Minibinder edits against a DUF86 domain-containing protein

The target was a DUF86 domain-containing protein from Anaeromyxobacter sp. Its site spanned helices and loops, with hydrophobic side chains among charged ones.

Target sequence: MVSPMSARDDRVRLKHMLDASRVVEAFAAGRTREDLDRDLQLTFALARAVEIVAEAAKDVSEERRMHHPGVPWRAIAATHHRLVHDPLALDLDRLWHIVSVDVPVLIPHLRDALGETP

Starting 68-residue minibinder: MSGKILNREEAKKKLKKVVRDYYEGKLSHDEAMLELLKILLRTKMNNEERQKLVKEVKKEVKEELKKQ

In silico complex, binder last:
């Protein structure tokens, strides 16, 4: 059983993940991979929003993660480690994959985890 | 963001300054990422070329800093 303090902390972190994921979704709407090569504002904003998702995900308890195996926890953690330790290693192909594939898959899982229906 | 398109040599020179400043603690995480993007998006390089150039620059700067 998850303690009340641990469960509340996880819920806050899941909410931060969802909020940041919705920002990613909004900024990416109608965009393409090629836009990342020519739109500094878009690219920097998306990179930072993805880092926020990854930062929040890193702090979600292992117990909670096991209840949501559809969430790509390991891939998200790898993104956080890489970007937090080396912002110079930003890879726009990987960023776009996260933005266009991983985040859209993540959002419904986060809504379910938070008890939020569509 | 507009700006003159940079060739590889021009981009490399600018990247070396950013990387050196970051390793020396003169740029924060977010500042370094922004300065990197400002340079790379002014090039015609694809993602693979960008990754190779950044890796090359990081290696050179680390070697230069070891000699200080």

Every structure and binding outcome here was computed rather than measured. Residues below are the binder's unless marked as the target's.

The first mutant was Met1Arg + Tyr22Phe + Ala32Asn. Tyr22 in helix 1 rested on target Pro87 and Leu88, Ala32 in helix 2 grazed both, and loop residue Met1 had no steady partner. It scored far below the starting design. No reliable complex emerged, perhaps because asparagine crowded a small nonpolar space.

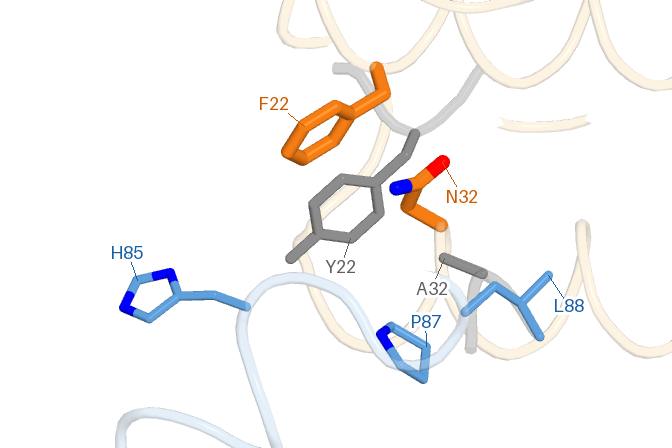
Tyr22Phe and Ala32Asn near target Pro87 and Leu88, with old side chains gray, new ones orange and target residues blue. Each close-up shows one of several predicted models, with close polar atoms joined by dashes; the discussion ignores those that don't recur across predictions.

Ser2Ile + Val19Ala + Met33Leu + Leu37Ile came next. Ser2 lacked steady contacts, Val19 touched target Leu88, Met33 met target Phe44, Ala47 and Leu90, and Leu37 met target Leu40, Thr43, Phe44 and Leu90. This mutant outperformed the start in silico and became the running best. Leu33 exchanged target Ala47 for Pro87, Ile37 kept its partners, and Ile2 and Ala19 made only glancing contact. The reshaped side chains may have fitted the hydrophobic patch better, though no edit was isolated.

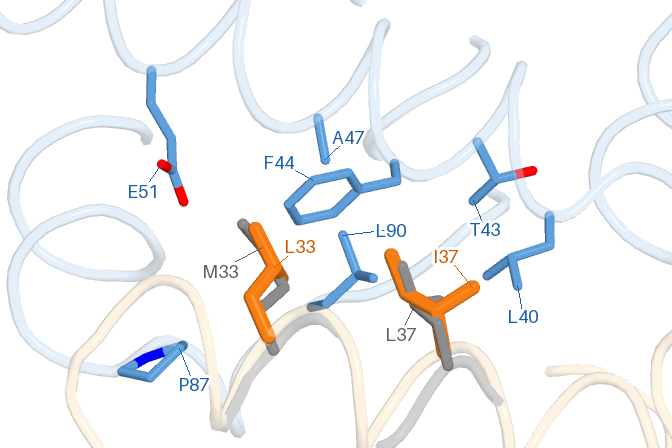
Met33Leu and Leu37Ile with target Leu40, Phe44, Pro87 and Leu90.

In Ile2Met + Leu34Ile + Leu36Pro + Leu41His, Ile2 had grazed target Arg38, while the helix 2 leucines covered target Phe44, Leu88, Leu90, Asp37, Arg38 and Leu40. The mutant was a far poorer predicted binder. It could not be placed confidently, plausibly because proline disrupted the helix.

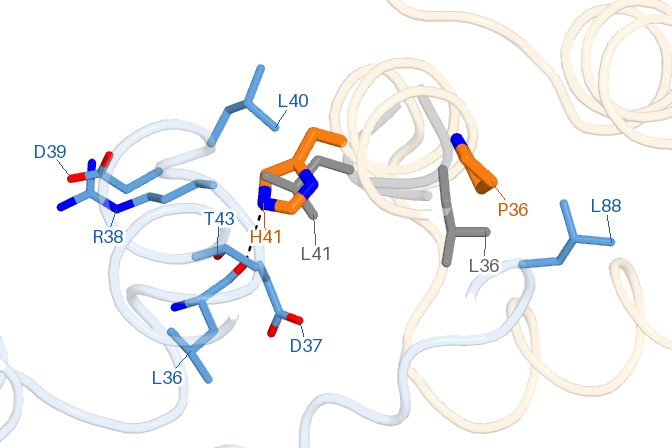
Leu41His and Leu36Pro with target Asp37, Leu40 and Leu88.

Lys4Pro + Gln51Val + Lys55Glu changed two lysines without steady contacts and Gln51 in helix 3, which touched target Asp91 and hydrogen-bonded to the backbone of target Leu90. It scored above the running best and replaced it. Val51 still touched target Asp91 but lost the hydrogen bond, and Pro4 and Glu55 gained no partners. The contacts did not explain the improvement.

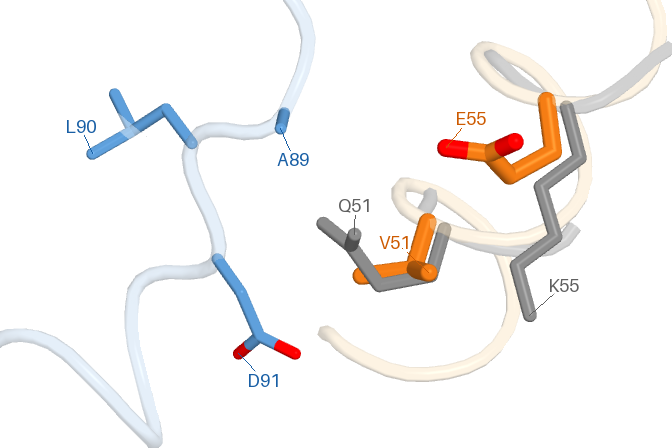
Gln51Val and Lys55Glu with target Leu90 and Asp91.

Tyr23Met + Leu34Phe + Asn47Arg followed. Tyr23 brushed target Leu88, Leu34 lay against target Leu40 and Phe44, and Asn47 in helix 3 hydrogen-bonded to target Asp91, Leu92 and Asp93. The mutant underperformed badly in silico. No dependable arrangement was found; despite its complementary charge, arginine may have been too long for those bonds.

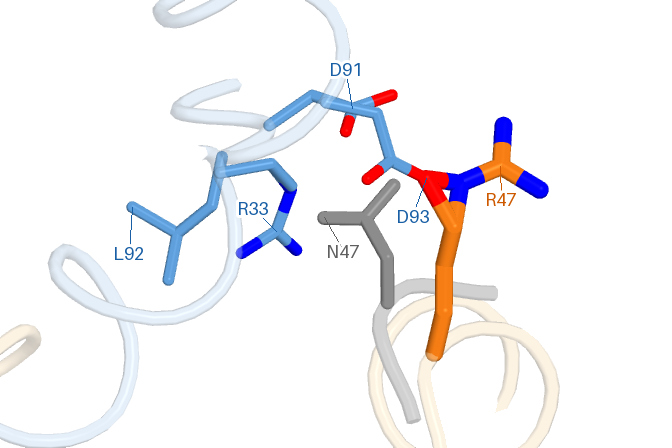
Asn47Arg with target Arg33, Asp91, Leu92 and Asp93.

Asp30Glu + Leu33Tyr + Lys58Asn altered two salt bridges, Asp30 to target Arg48 and Lys58 to target Asp86, and the leucine on target Phe44, Arg48, Pro87 and Leu90. It scored far below the running best. Its placement was uncertain, with tyrosine's bulk and the lost positive charge both possible causes.

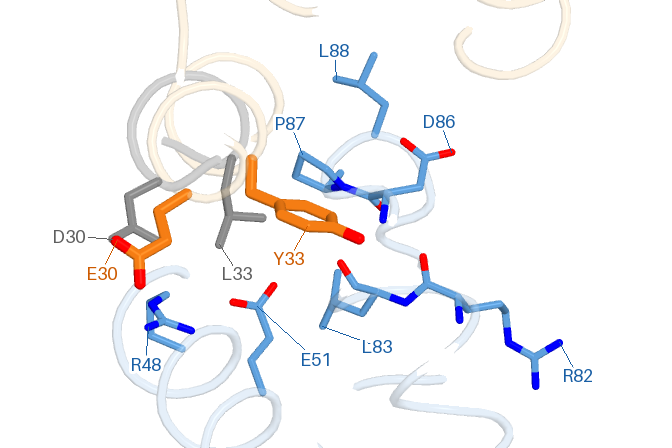
Leu33Tyr and Asp30Glu, overlaid on the earlier pose, with target Arg48, Glu51 and Pro87.

Before Ala32Ile + Lys38Met + Arg50Gln, Ala32 skimmed target Pro87, Lys38 leaned on target Leu40, and Arg50 formed a salt bridge with target Asp37. A far poorer predicted binder resulted, with no convincing complex. Crowding at position 32 or loss of the bridge could have been responsible.

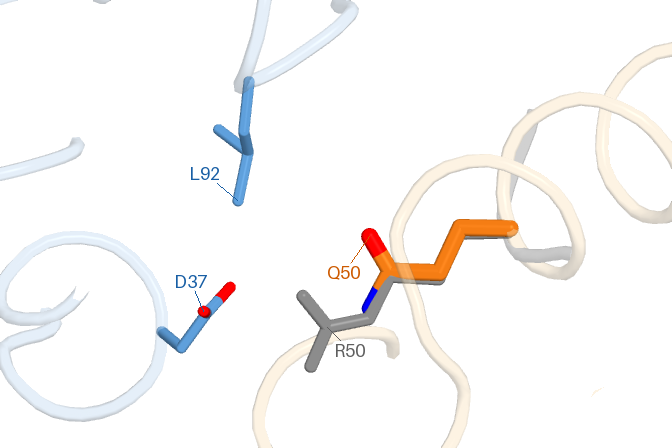
Arg50Gln, overlaid on the earlier pose, with target Asp37 and Leu92.

Leu40Ile + Asn47Ser + Lys52Ala replaced two residues lacking steady contacts and the asparagine bonded to target Asp91 through Asp93. It was a better predicted binder and was carried forward. Ile40 in helix 2 now reached target Leu92. Ser47 kept hydrogen bonds to target Asp91 and the backbone of target Leu92 and Asp93, losing the one to the Asp93 side chain. Added hydrophobic contact beside a largely preserved polar anchor probably helped.

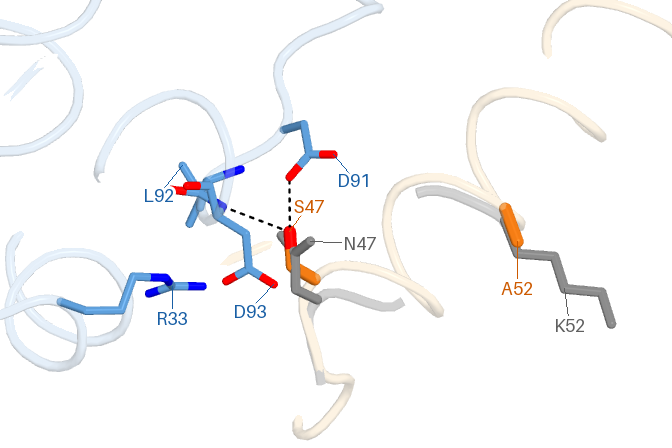
Asn47Ser and Lys52Ala with target Asp91, Leu92 and Asp93.

Ala32Leu + Ile40Leu + Ser47Thr changed the residues touching target Pro87, Leu92 and the Asp91 to Asp93 stretch, respectively. In silico, it greatly underperformed the running best. No trustworthy pose appeared; added bulk at position 32 or 47 may have interfered, and leucine at 40 had earlier lacked steady contact.

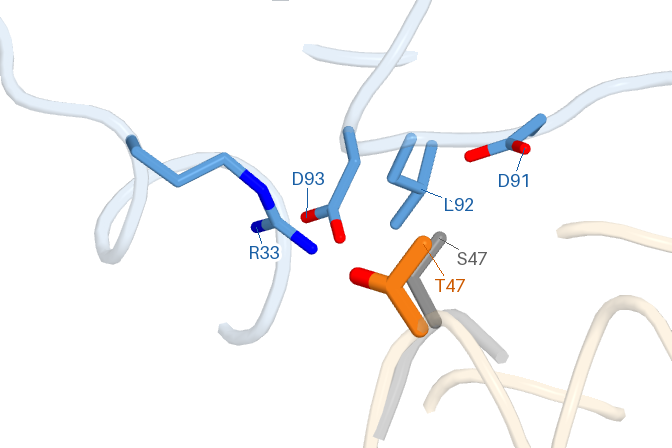
Ser47Thr, overlaid on the earlier pose, with target Asp91 and Asp93.

Ile37Met + Leu41Glu + Lys58Val edited Ile37 on the patch around target Phe44, Leu41 on target Asp37 and Leu40, and Lys58 on target Asp86 and Leu88. The mutant scored far below the running best and found no clear placement. Glutamate might have repelled target Asp37, while valine could not form the lysine's salt bridge.

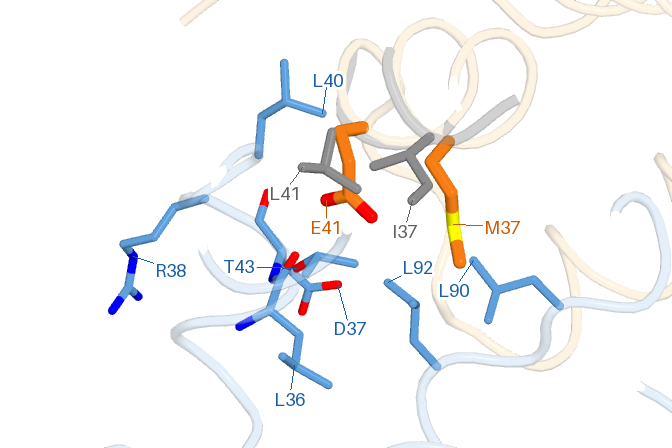
Ile37Met and Leu41Glu, overlaid on the earlier pose, with target Asp37, Leu40 and Leu90.

Leu34Gln + Leu36Lys + Ile40Asp replaced side chains lying on target Phe44, Leu88, Leu90 and Leu92. It was a poorer predicted binder. Gln34 still met target Phe44, and Lys36 touched target Leu88 and bonded to the backbone of target Leu90. Asp40 only grazed target Leu90 and Leu92, and Ser47 lost its bonds to the target backbone. Charged groups likely suited these leucines poorly.

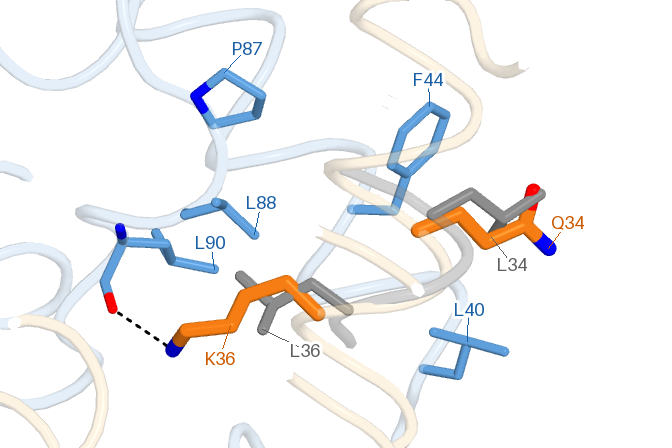
Leu36Lys and Leu34Gln with target Phe44, Leu88 and Leu90.

In Met1Tyr + Tyr22Ile + Leu41Met, the old residues had touched target Leu40 (Met1), Pro87 and Leu88 (Tyr22), and Asp37 and Leu40 (Leu41). It underperformed by a wide margin in silico. Met41 added target Arg38 and Asp39, but Tyr1 had no steady contact, Ile22 scarcely reached its partners, and His29 lost target Val84 and Pro87. Loosening around target Pro87 may have outweighed the gains.

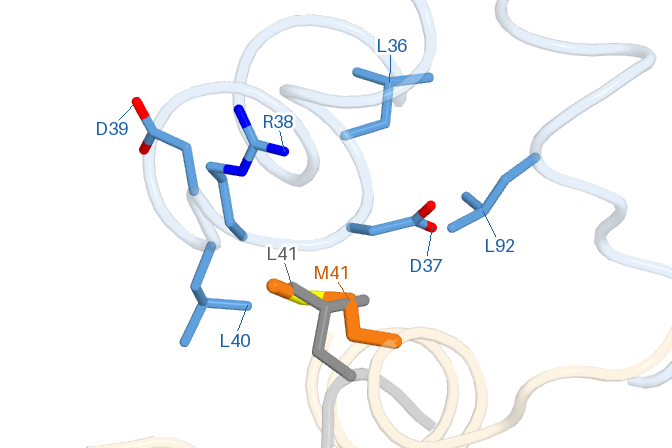
Leu41Met with target Asp37, Arg38, Asp39 and Leu40.

Leu41Tyr + Arg50Phe + Val51Thr changed the leucine on target Asp37 and Leu40, the arginine paired with that aspartate, and the valine on target Asp91. It scored far below the running best. The complex was unresolved, perhaps because two aromatic rings fitted poorly where a leucine and a salt bridge had been.

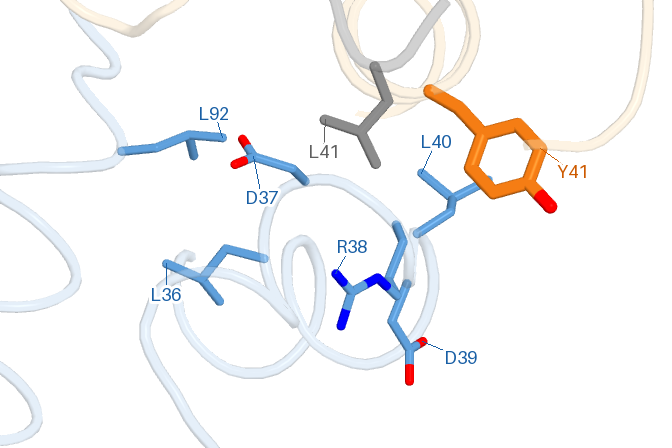
Leu41Tyr, overlaid on the earlier pose, with target Asp37 and Leu40.

Next came His29Gly + Asp30Tyr + Leu34Phe + Val51Tyr. His29 in helix 2 hydrogen-bonded to target Glu51 and the backbone of target Val84; the others met target Arg48, Phe44 and Asp91, respectively. This was a much poorer predicted binder. It lacked a reliable pose, possibly through losing both the histidine's bonds and the Asp30 salt bridge.

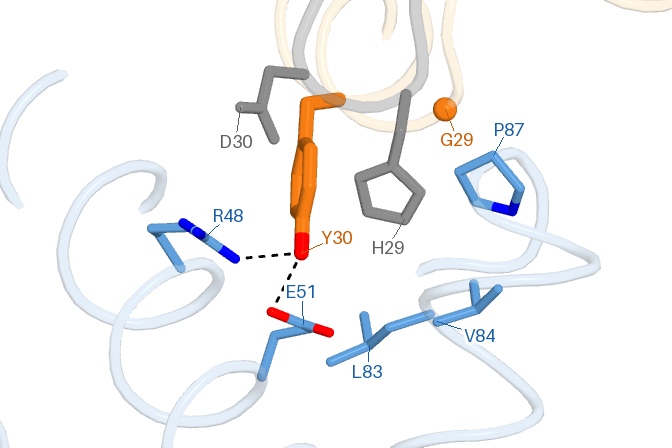
Asp30Tyr and His29Gly with target Arg48, Glu51 and Val84.

His29Phe + Ala32Tyr + Ile37Asp + Val54Tyr replaced residues whose partners included target Glu51, Pro87, Phe44 and Leu88, respectively. It heavily underperformed in silico. The binder sat differently: Phe29 met target Glu51, His80, Val84 and Leu90, Tyr32 bonded to the backbone of target Leu88, and Tyr54 moved onto target Leu40 and Phe44. The binder's Asp37 hardly touched the target, suggesting that the hydrophobic patch disfavored a charge.

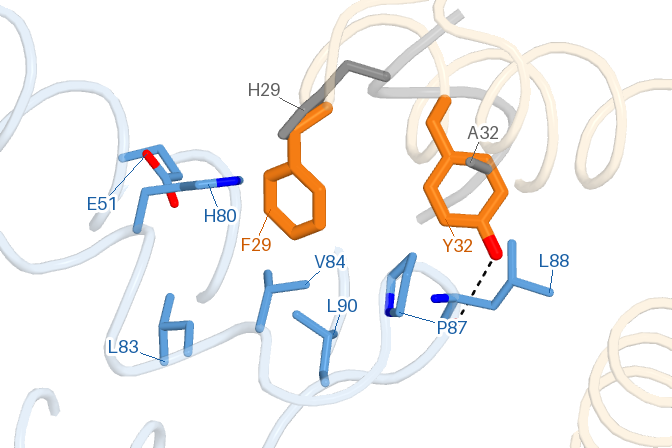
His29Phe and Ala32Tyr with target Glu51, His80, Val84 and Leu88.

Met1Ala + Ala32Ser + Ser47Thr altered contacts with target Leu40, Pro87 and Asp91 through Asp93, in that order. It scored far below the running best, with no credible complex. Both Thr47 mutants and every replacement of Ala32 had fared badly, hinting at tight spaces, though neither position was tested alone.

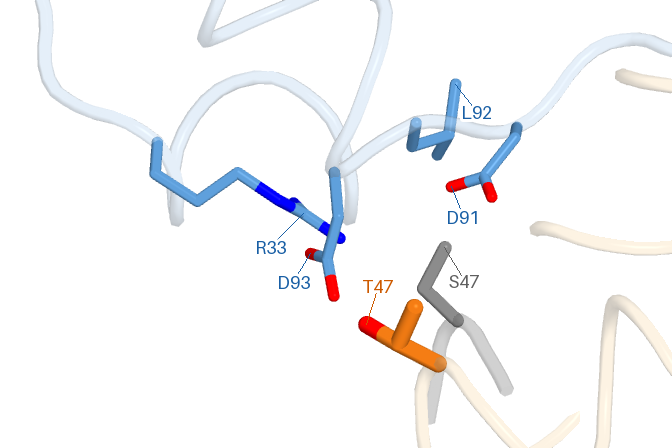
Ser47Thr, overlaid on the earlier pose, with target Asp91, Leu92 and Asp93.

With Ala19Leu + Asp30Gln + Leu33Phe + Ile40Glu, the edits fell on an alanine grazing target Leu88, the salt bridge to target Arg48, and hydrophobic contacts around target Phe44 and Leu92. The mutant was a far poorer predicted binder and had no settled placement. As earlier, a ring at position 33 or an acid at 40 may have fitted poorly.

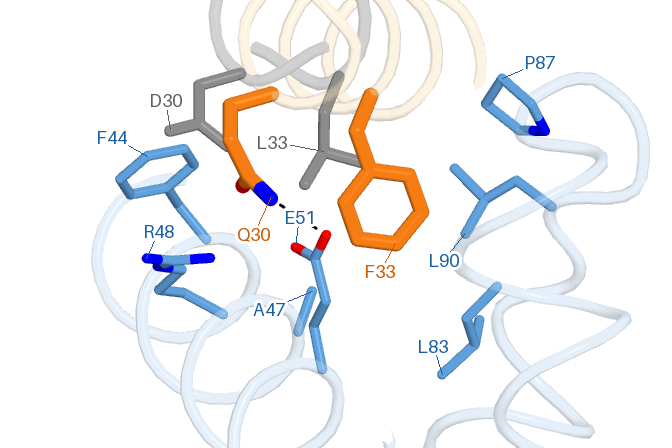
Leu33Phe and Asp30Gln with target Phe44, Arg48 and Pro87.

The best design overall carried Ser2Ile + Lys4Pro + Val19Ala + Met33Leu + Leu37Ile + Leu40Ile + Asn47Ser + Gln51Val + Lys52Ala + Lys55Glu. It was a far better predicted binder than the start, with a confidently modelled interface.

Final sequence: MIGPILNREEAKKKLKKVARDYYEGKLSHDEALLELIKIILRTKMNSEERVALVEEVKKEVKEELKKQ

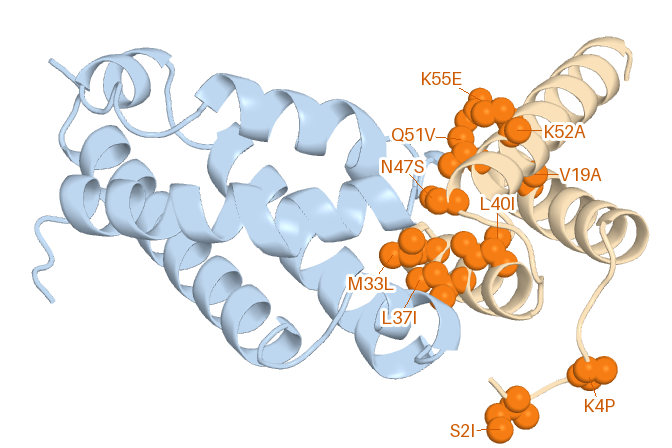
The final complex, with the target pale blue, the binder pale orange and side chains differing from the start as orange spheres.

The predictions favored an aliphatic face on helix 2, with Leu33, Leu34, Leu36, Ile37, Ile40 and Leu41 covering target Leu40, Phe44, Pro87, Leu88, Leu90 and Leu92. Aromatic Tyr22, small Ala32 and nonpolar Val54 completed the packing around target Pro87 and Leu88. Around this core they favored matched polar groups: His29 for target Glu51 and Val84, a compact hydrogen-bonding Ser47 for target Asp91 through Asp93, and salt bridges from Asp30, Arg50 and Lys58 to target Arg48, Asp37 and Asp86, respectively.

Because edits always came in groups, these preferences remained inferences. The predictions disfavored mutants with anything larger than alanine at 32, aromatic rings at 33 or 34, proline in helix 2, charges at 36, 37 or 40, any tested replacement of Leu41, threonine or arginine at 47, or the loss of His29 or a salt bridge.